User: The target is a C2 domain-containing protein from commelinids.

Target sequence: MSIHGLILEVRVTGCRKLRDTEFFTRQDPYVVLEYATTKLRTRTCTDGGKNPTFDEKFHIPLVEGLRELTVNVWNSNTLSHDDFIGSGRFVVLTFSHTVNSVIII

Starting minibinder: MARRRRLDVSARERDAFEDADGRRTRVRHRLRVTGDPARERFTVTSRRRPLDDPDAAFDTTLELTFSPADAAAD

Predicted complex (target, then binder):
Amino acid sequence: MSIHGLILEVRVTGCRKLRDTEFFTRQDPYVVLEYATTKLRTRTCTDGGKNPTFDEKFHIPLVEGLRELTVNVWNSNTLSHDDFIGSGRFVVLTFSHTVNSVIII
Amino acid sequence: MARRRRLDVSARERDAFEDADGRRTRVRHRLRVTGDPARERFTVTSRRRPLDDPDAAFDTTLELTFSPADAAAD
């Protein structure tokens, strides 16, 4: 019952065709990843608009029995709360040597 | 089959998500997972397309690699 020896490397490459939350400027998207108690976020892609690119890597130690990775996309604001762009979804990941499950996002 | 062992699976399903205001948006979700199990590297592409606003579709791409713990995250 050991998950010792497994690290999930997650690379967030980007998003495409996001809805636009700003009128006069391009939006500044960022992505939040959640796994177990770990919460990670990308840098803000300033002026990223609808097709931001992040290309950031994260290393997440796997937790026994937890297979969900959640991805949410936000617009960063300076004077108000950040906007939720439209992702409240999560990813259920399983690994190939023990993986038999459908991945849901 | 003459090719390397590769994972290449796709799923499509109807799903929904809740936005910050609690409003549910029904979507058609396309998930594709490709990868090289011998290198334990996988790419996940997710596209969600609202059923009543297909132009609001968006993609998210993740690459997943499994590493030994002694090569742990920095």

All structures and binding outcomes here are computed predictions, not laboratory measurements.

With this minibinder as the template, is the interaction likely to be reinforced by Leu64→Arg, in its fourth strand?

Advisor: The template has no reliable placement on the target, so Leu64's partners are unknown. The interaction is predicted to be undermined. This candidate cannot be placed either, but a charge may be unwelcome where a hydrophobic side chain was.

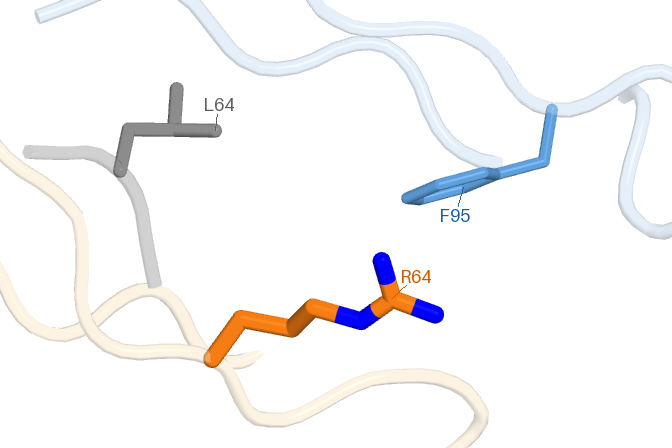
Leu64→Arg near target Phe95, with the old binder laid onto the new pose, the old side chain gray, the new one orange and target residues blue. In every panel, a dashed line is a polar contact in that particular model; some don't hold up in repeat predictions, and the text doesn't count them.

User: Does Asp15→Trp, in the first strand, make this a better binder?

Advisor: Asp15 has no assignable contacts, and predicted binding is no different with tryptophan. The large ring leaves the docking uncertain.

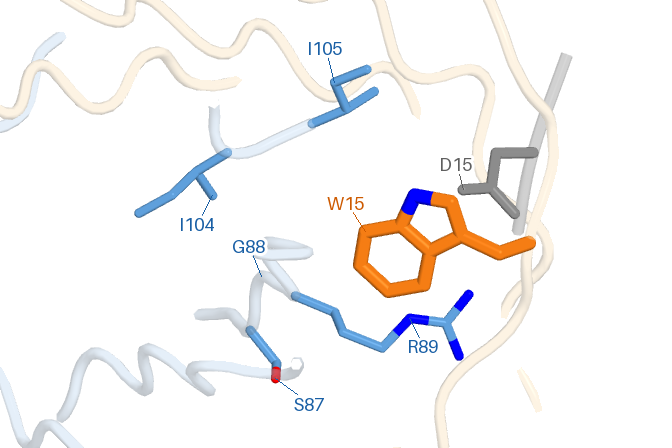
Asp15→Trp with target Ser87, Arg89 and Ile104.

User: Does Phe58→Ile, in the fourth strand, make the association less stable?

Advisor: What Phe58 touches is unresolved. Yes, the modelled association becomes less stable. Isoleucine is also hydrophobic, so the ring's size or flatness may matter, though no dependable pose confirms this.

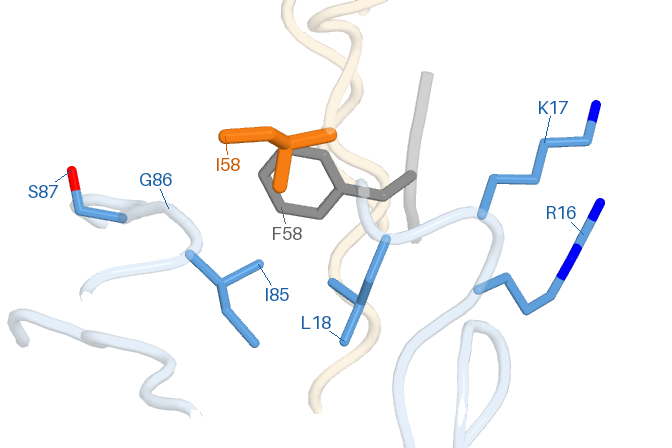
Phe58→Ile with target Lys17, Leu18 and Ile85.

User: Is the first-strand Glu13→Asp candidate stronger or weaker than the template?

Advisor: Glu13 has no known partner, and the candidate is predicted to be about on par. Shortening the side chain keeps its charge and leaves the placement unsettled.

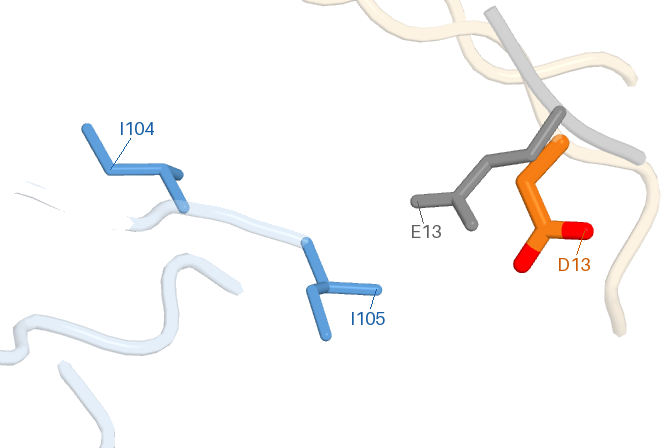
Glu13→Asp with target Ile104 and Ile105.

User: Is the interaction likely to be reinforced by Ala56→Glu, in a loop?

Advisor: Ala56's contacts are uncertain, and the interaction is expected to stay as it is. The loop seems to tolerate a charge, with no clear partner emerging.

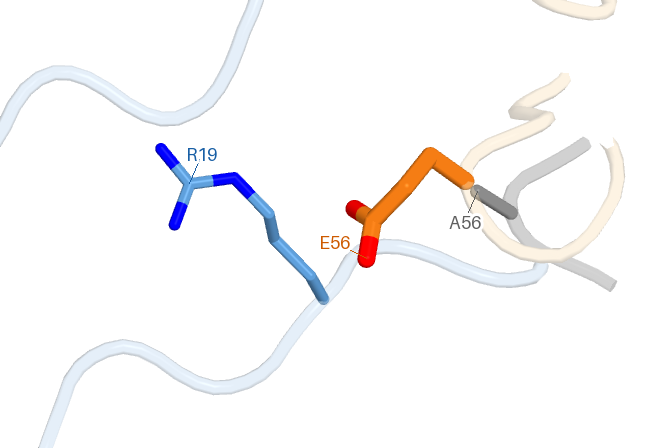
Ala56→Glu with target Arg19.

User: Does Leu62→Ile, in the fourth strand, improve the binder?

Advisor: Leu62 cannot be located against the target. The candidate is predicted to be no different, and remains unplaced. Similar size and hydrophobicity may make the two residues interchangeable here.

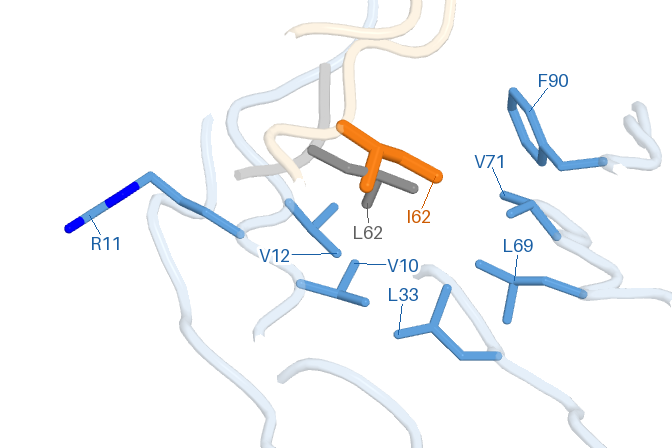
Leu62→Ile with target Val10, Val12 and Phe90.

User: Does Thr60→Ser, on the same strand, destabilize the association?

Advisor: Thr60's partners are undetermined. Yes, computed stability falls. No trustworthy contacts explain it, but serine lacks threonine's methyl group and favors strands less, and either could matter.

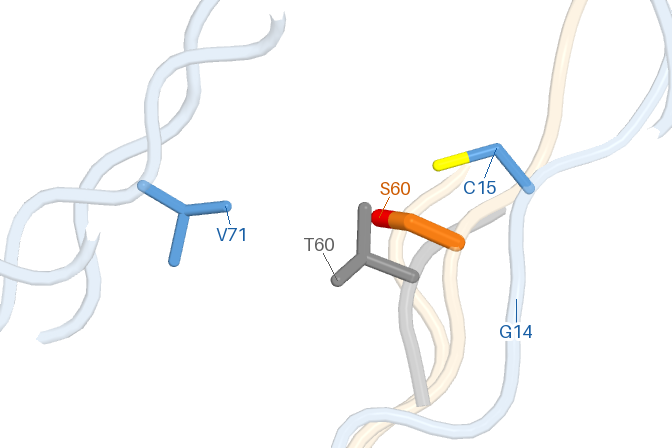
Thr60→Ser with target Gly14, Cys15 and Val71.

User: Is the Asp19→Asn candidate, altered in the first strand, stronger or weaker?

Advisor: Asp19 has no established contact, and predicted strength is about level. Docking stays ambiguous, and the negative charge appears dispensable in this template.

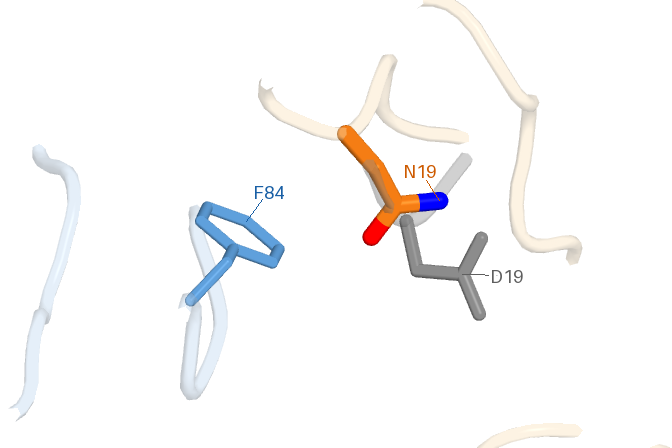
Asp19→Asn with target Phe84.

User: Is the loop replacement Ala57→Ser likely to reinforce the interaction?

Advisor: Ala57's surroundings on the target are unclear. The prediction leaves the interaction as is, still without a settled pose. Serine may pass because it is nearly as small as alanine.

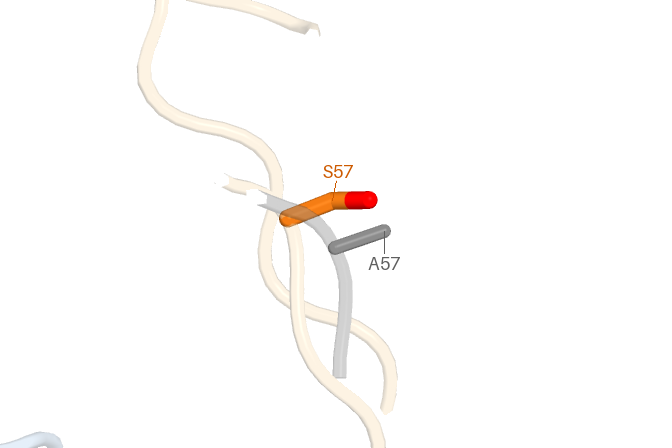
Ala57→Ser, with no target residue close enough to draw.

User: Does Ala57→Leu make a better binder?

Advisor: Starting from the same unplaced alanine, it makes a worse one in the prediction. Leucine's contacts are unresolved too, but the contrast with serine suggests that bulk is the problem.

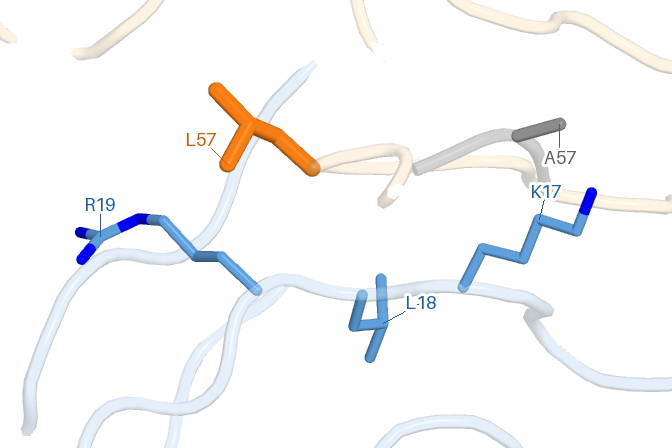
Ala57→Leu with target Lys17, Leu18 and Arg19, the old binder laid onto the new pose.

User: Does Phe17→Ile, in the first strand, make the association less stable?

Advisor: Phe17 has no dependable contacts, and modelled stability is about the same without it. The pose remains doubtful, and an aromatic ring seems unnecessary here.

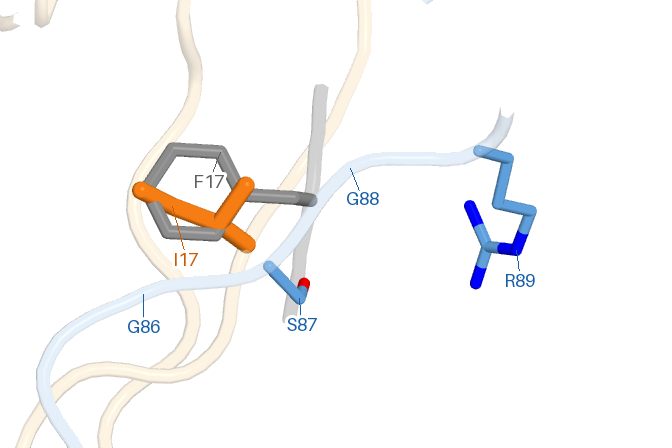
Phe17→Ile with target Gly86, Ser87, Gly88 and Arg89.

User: Is its neighbor's replacement, Glu18→Lys, stronger or weaker than the template?

Advisor: Glu18's partners are unknown, and the two designs are predicted to be on par. With neither firmly docked, the charge reversal says little about this position in a well-seated binder.

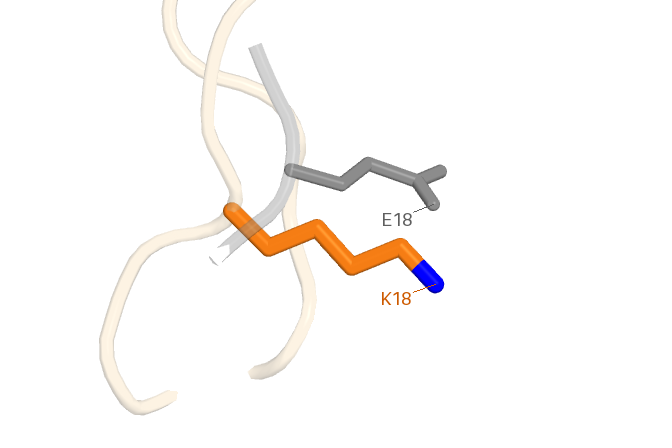
Glu18→Lys, with the old binder laid onto the new pose and no target residue near enough to draw.

User: Is the interaction likely to be reinforced by Ser67→Ile, in the fourth strand?

Advisor: Ser67 has no definable contacts. Yes, the interaction is predicted to be reinforced, and this candidate becomes the template. A credible pose appears, with Ile67 making a backbone-to-backbone hydrogen bond to target Ile7 and resting against target Glu9. Beta-branched isoleucine favors an extended backbone, so it may help this strand pair with the target's.

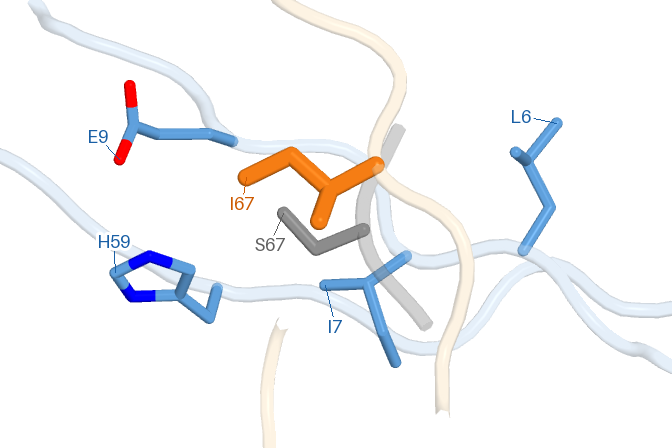
Ser67→Ile with target Leu6, Ile7, Glu9 and His59.

User: Does Ala57→Gln make this new template a better binder?

Advisor: Ala57 now just grazes target Lys17. No, the candidate is predicted to be worse, and it loses its reliable placement. As with leucine, a larger side chain may not fit this loop.

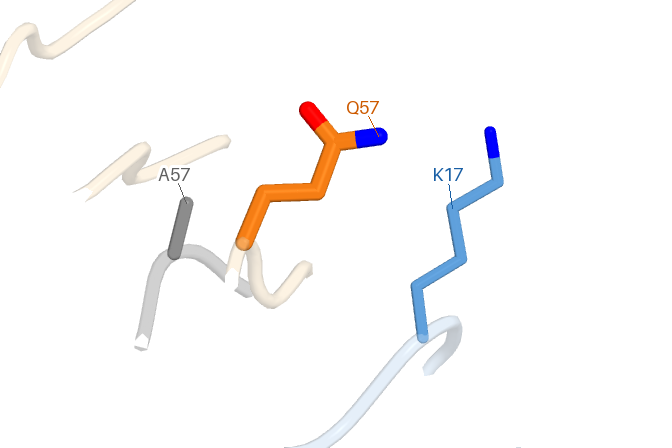
Ala57→Gln with target Lys17.

User: Does Ala69→Asn, in the binder's helix, make the association less stable?

Advisor: Ala69 lies against target Gly5, and their backbones share a hydrogen bond. No, expected stability is about the same. Asn69 contacts target Ile7 instead, and binder Phe58 gains contact with target Lys17. Gains and losses may cancel, and the template keeps alanine.

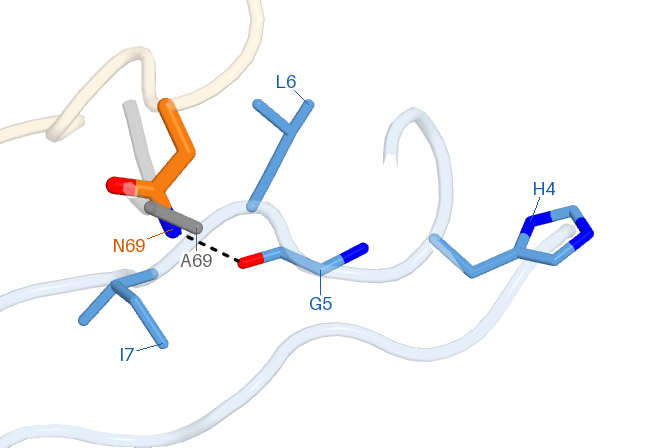
Ala69→Asn with target Gly5 and Ile7.

User: Is the Pro37→Met loop candidate stronger or weaker?

Advisor: Pro37 has no persistent contact with the target. Predicted binding is about on par, so the template stands. Met37 brushes target Asn100 and Ser101. Elsewhere, binder Ala20 and Ala69 meet target Phe84 and Ile7 respectively, and binder Asp59 forms a salt bridge with target Arg16. Why these additions bring no benefit is unclear.

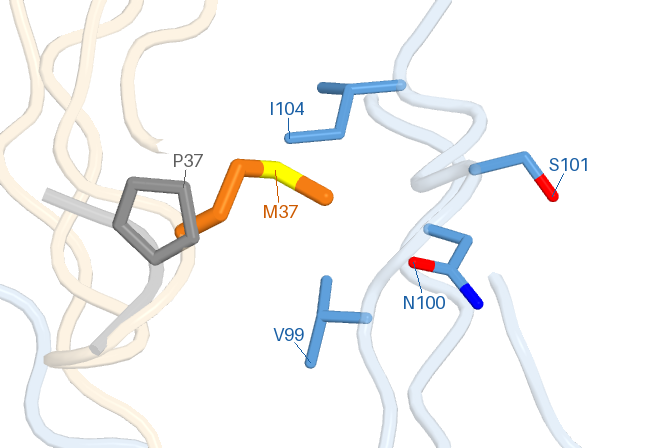
Pro37→Met with target Asn100 and Ser101.

User: Is the interaction likely to be reinforced by Phe66→Tyr, in the fourth strand?

Advisor: Phe66 sits among target Leu6, Leu8, Leu62 and Val92. Yes, reinforcement is predicted, and Tyr66 joins Ile67 in the template. It keeps target Leu8 and Leu62, trades the other two for Val99, and hydrogen-bonds to the backbone of target Leu93. The ring probably preserves hydrophobic packing while the hydroxyl adds a polar anchor.

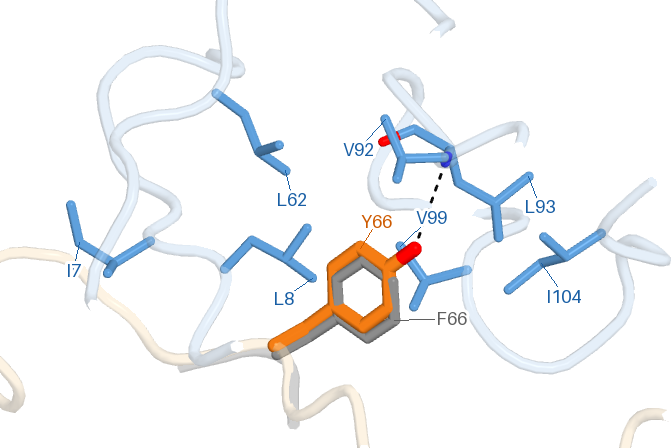
Phe66→Tyr with target Leu8, Leu62, Leu93 and Val99.

User: Does Leu31→Phe, in the second strand, make a better binder?

Advisor: Leu31 leans on target Ile104. No, the candidate is predicted to be no different, and leucine stays. Phe31 finds no lasting partner, and binder Arg48 loses its hydrogen bond to target Ser87. Binder Phe42 gains contact with target Val99, which may compensate.

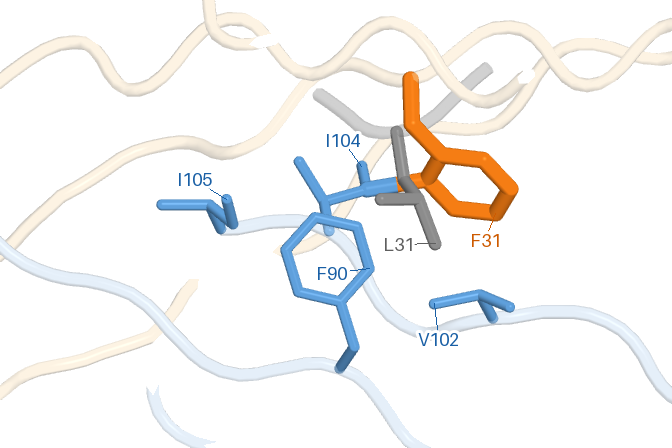
Leu31→Phe with target Phe90, Val102, Ile104 and Ile105.

User: Does Ala11→Glu, in a loop, make the association less stable?

Advisor: Ala11 makes no consistent contact with the target. No, the modelled association becomes far more stable, and the replacement is kept. Glu11 forms a salt bridge with target Arg67, and the pose shifts. Binder Glu18 now meets target Phe84 and Gly86 and hydrogen-bonds to the backbone of target Ser87, a bond that binder Arg48 gives up. Binder Asp15 loses its salt bridge to target Arg89, while binder Arg47 no longer sits near the like-charged target Lys17. The new charge pair probably favors a better seating, so the benefit may extend beyond that one contact.

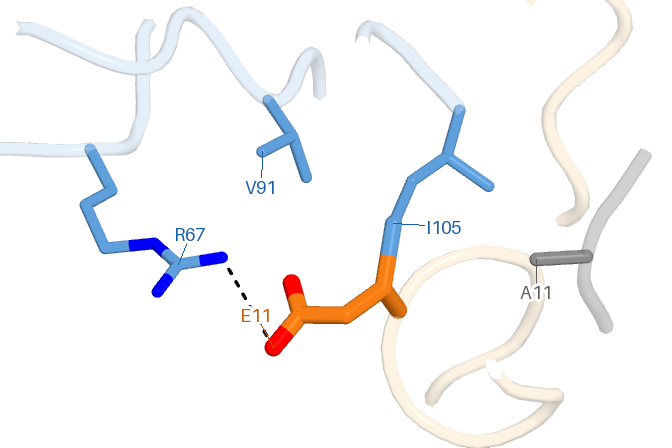
Ala11→Glu with target Arg67, Val91 and Ile105, the old binder laid onto the new pose.

User: Which design is best overall?

Advisor: The one carrying Ser67→Ile, Phe66→Tyr and Ala11→Glu. It is predicted to bind far better than the start, with a confidently modelled interface.

Final sequence: MARRRRLDVSERERDAFEDADGRRTRVRHRLRVTGDPARERFTVTSRRRPLDDPDAAFDTTLELTYIPADAAAD

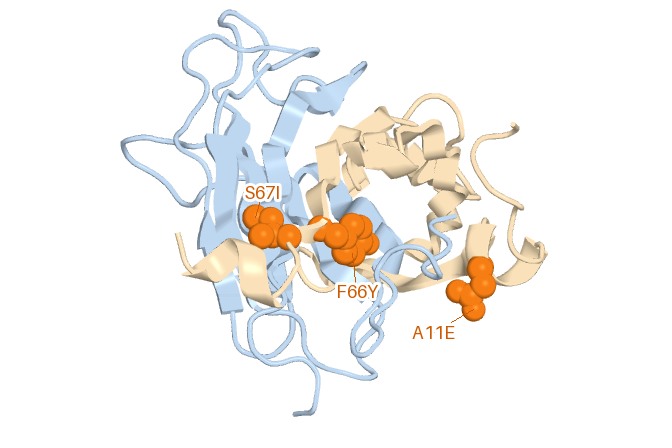
The whole final complex, with the target pale blue, the binder pale orange and the side chains of binder Glu11, Tyr66 and Ile67 as orange spheres.

User: What does this target want from a binder?

Advisor: The predictions favor a strand that pairs with the target's own. Binder Asp59, Thr61, Glu63, Thr65 and Ile67 make backbone hydrogen bonds along the target from Arg16 back to Ile7, with isoleucine preferred over serine at 67.

The side chains in between supply packing. Binder Phe58 lies against target Lys17, Leu18, Val73 and Ile85, Thr60 against target Cys15 and Phe90, and Leu64 against target Leu8 and Val10. This may explain the preference for a ring at 58, a branched side chain at 60 and a hydrophobic one at 64. Position 62, facing target Val10, Val12 and Phe90, accepts leucine or isoleucine in the starting design. Tyrosine is favored at 66, beside target Leu8 and Leu62, although its hydrogen bond is not retained in the final pose.

Beyond that strand, the predictions favor glutamate at binder position 11, within reach of target Arg67. Binder Glu18 engages target Ser87, and binder Leu31 and Val44 cover target Phe90. The replacements to avoid are arginine at 64, isoleucine at 58, serine at 60, and larger residues such as leucine or glutamine at 57.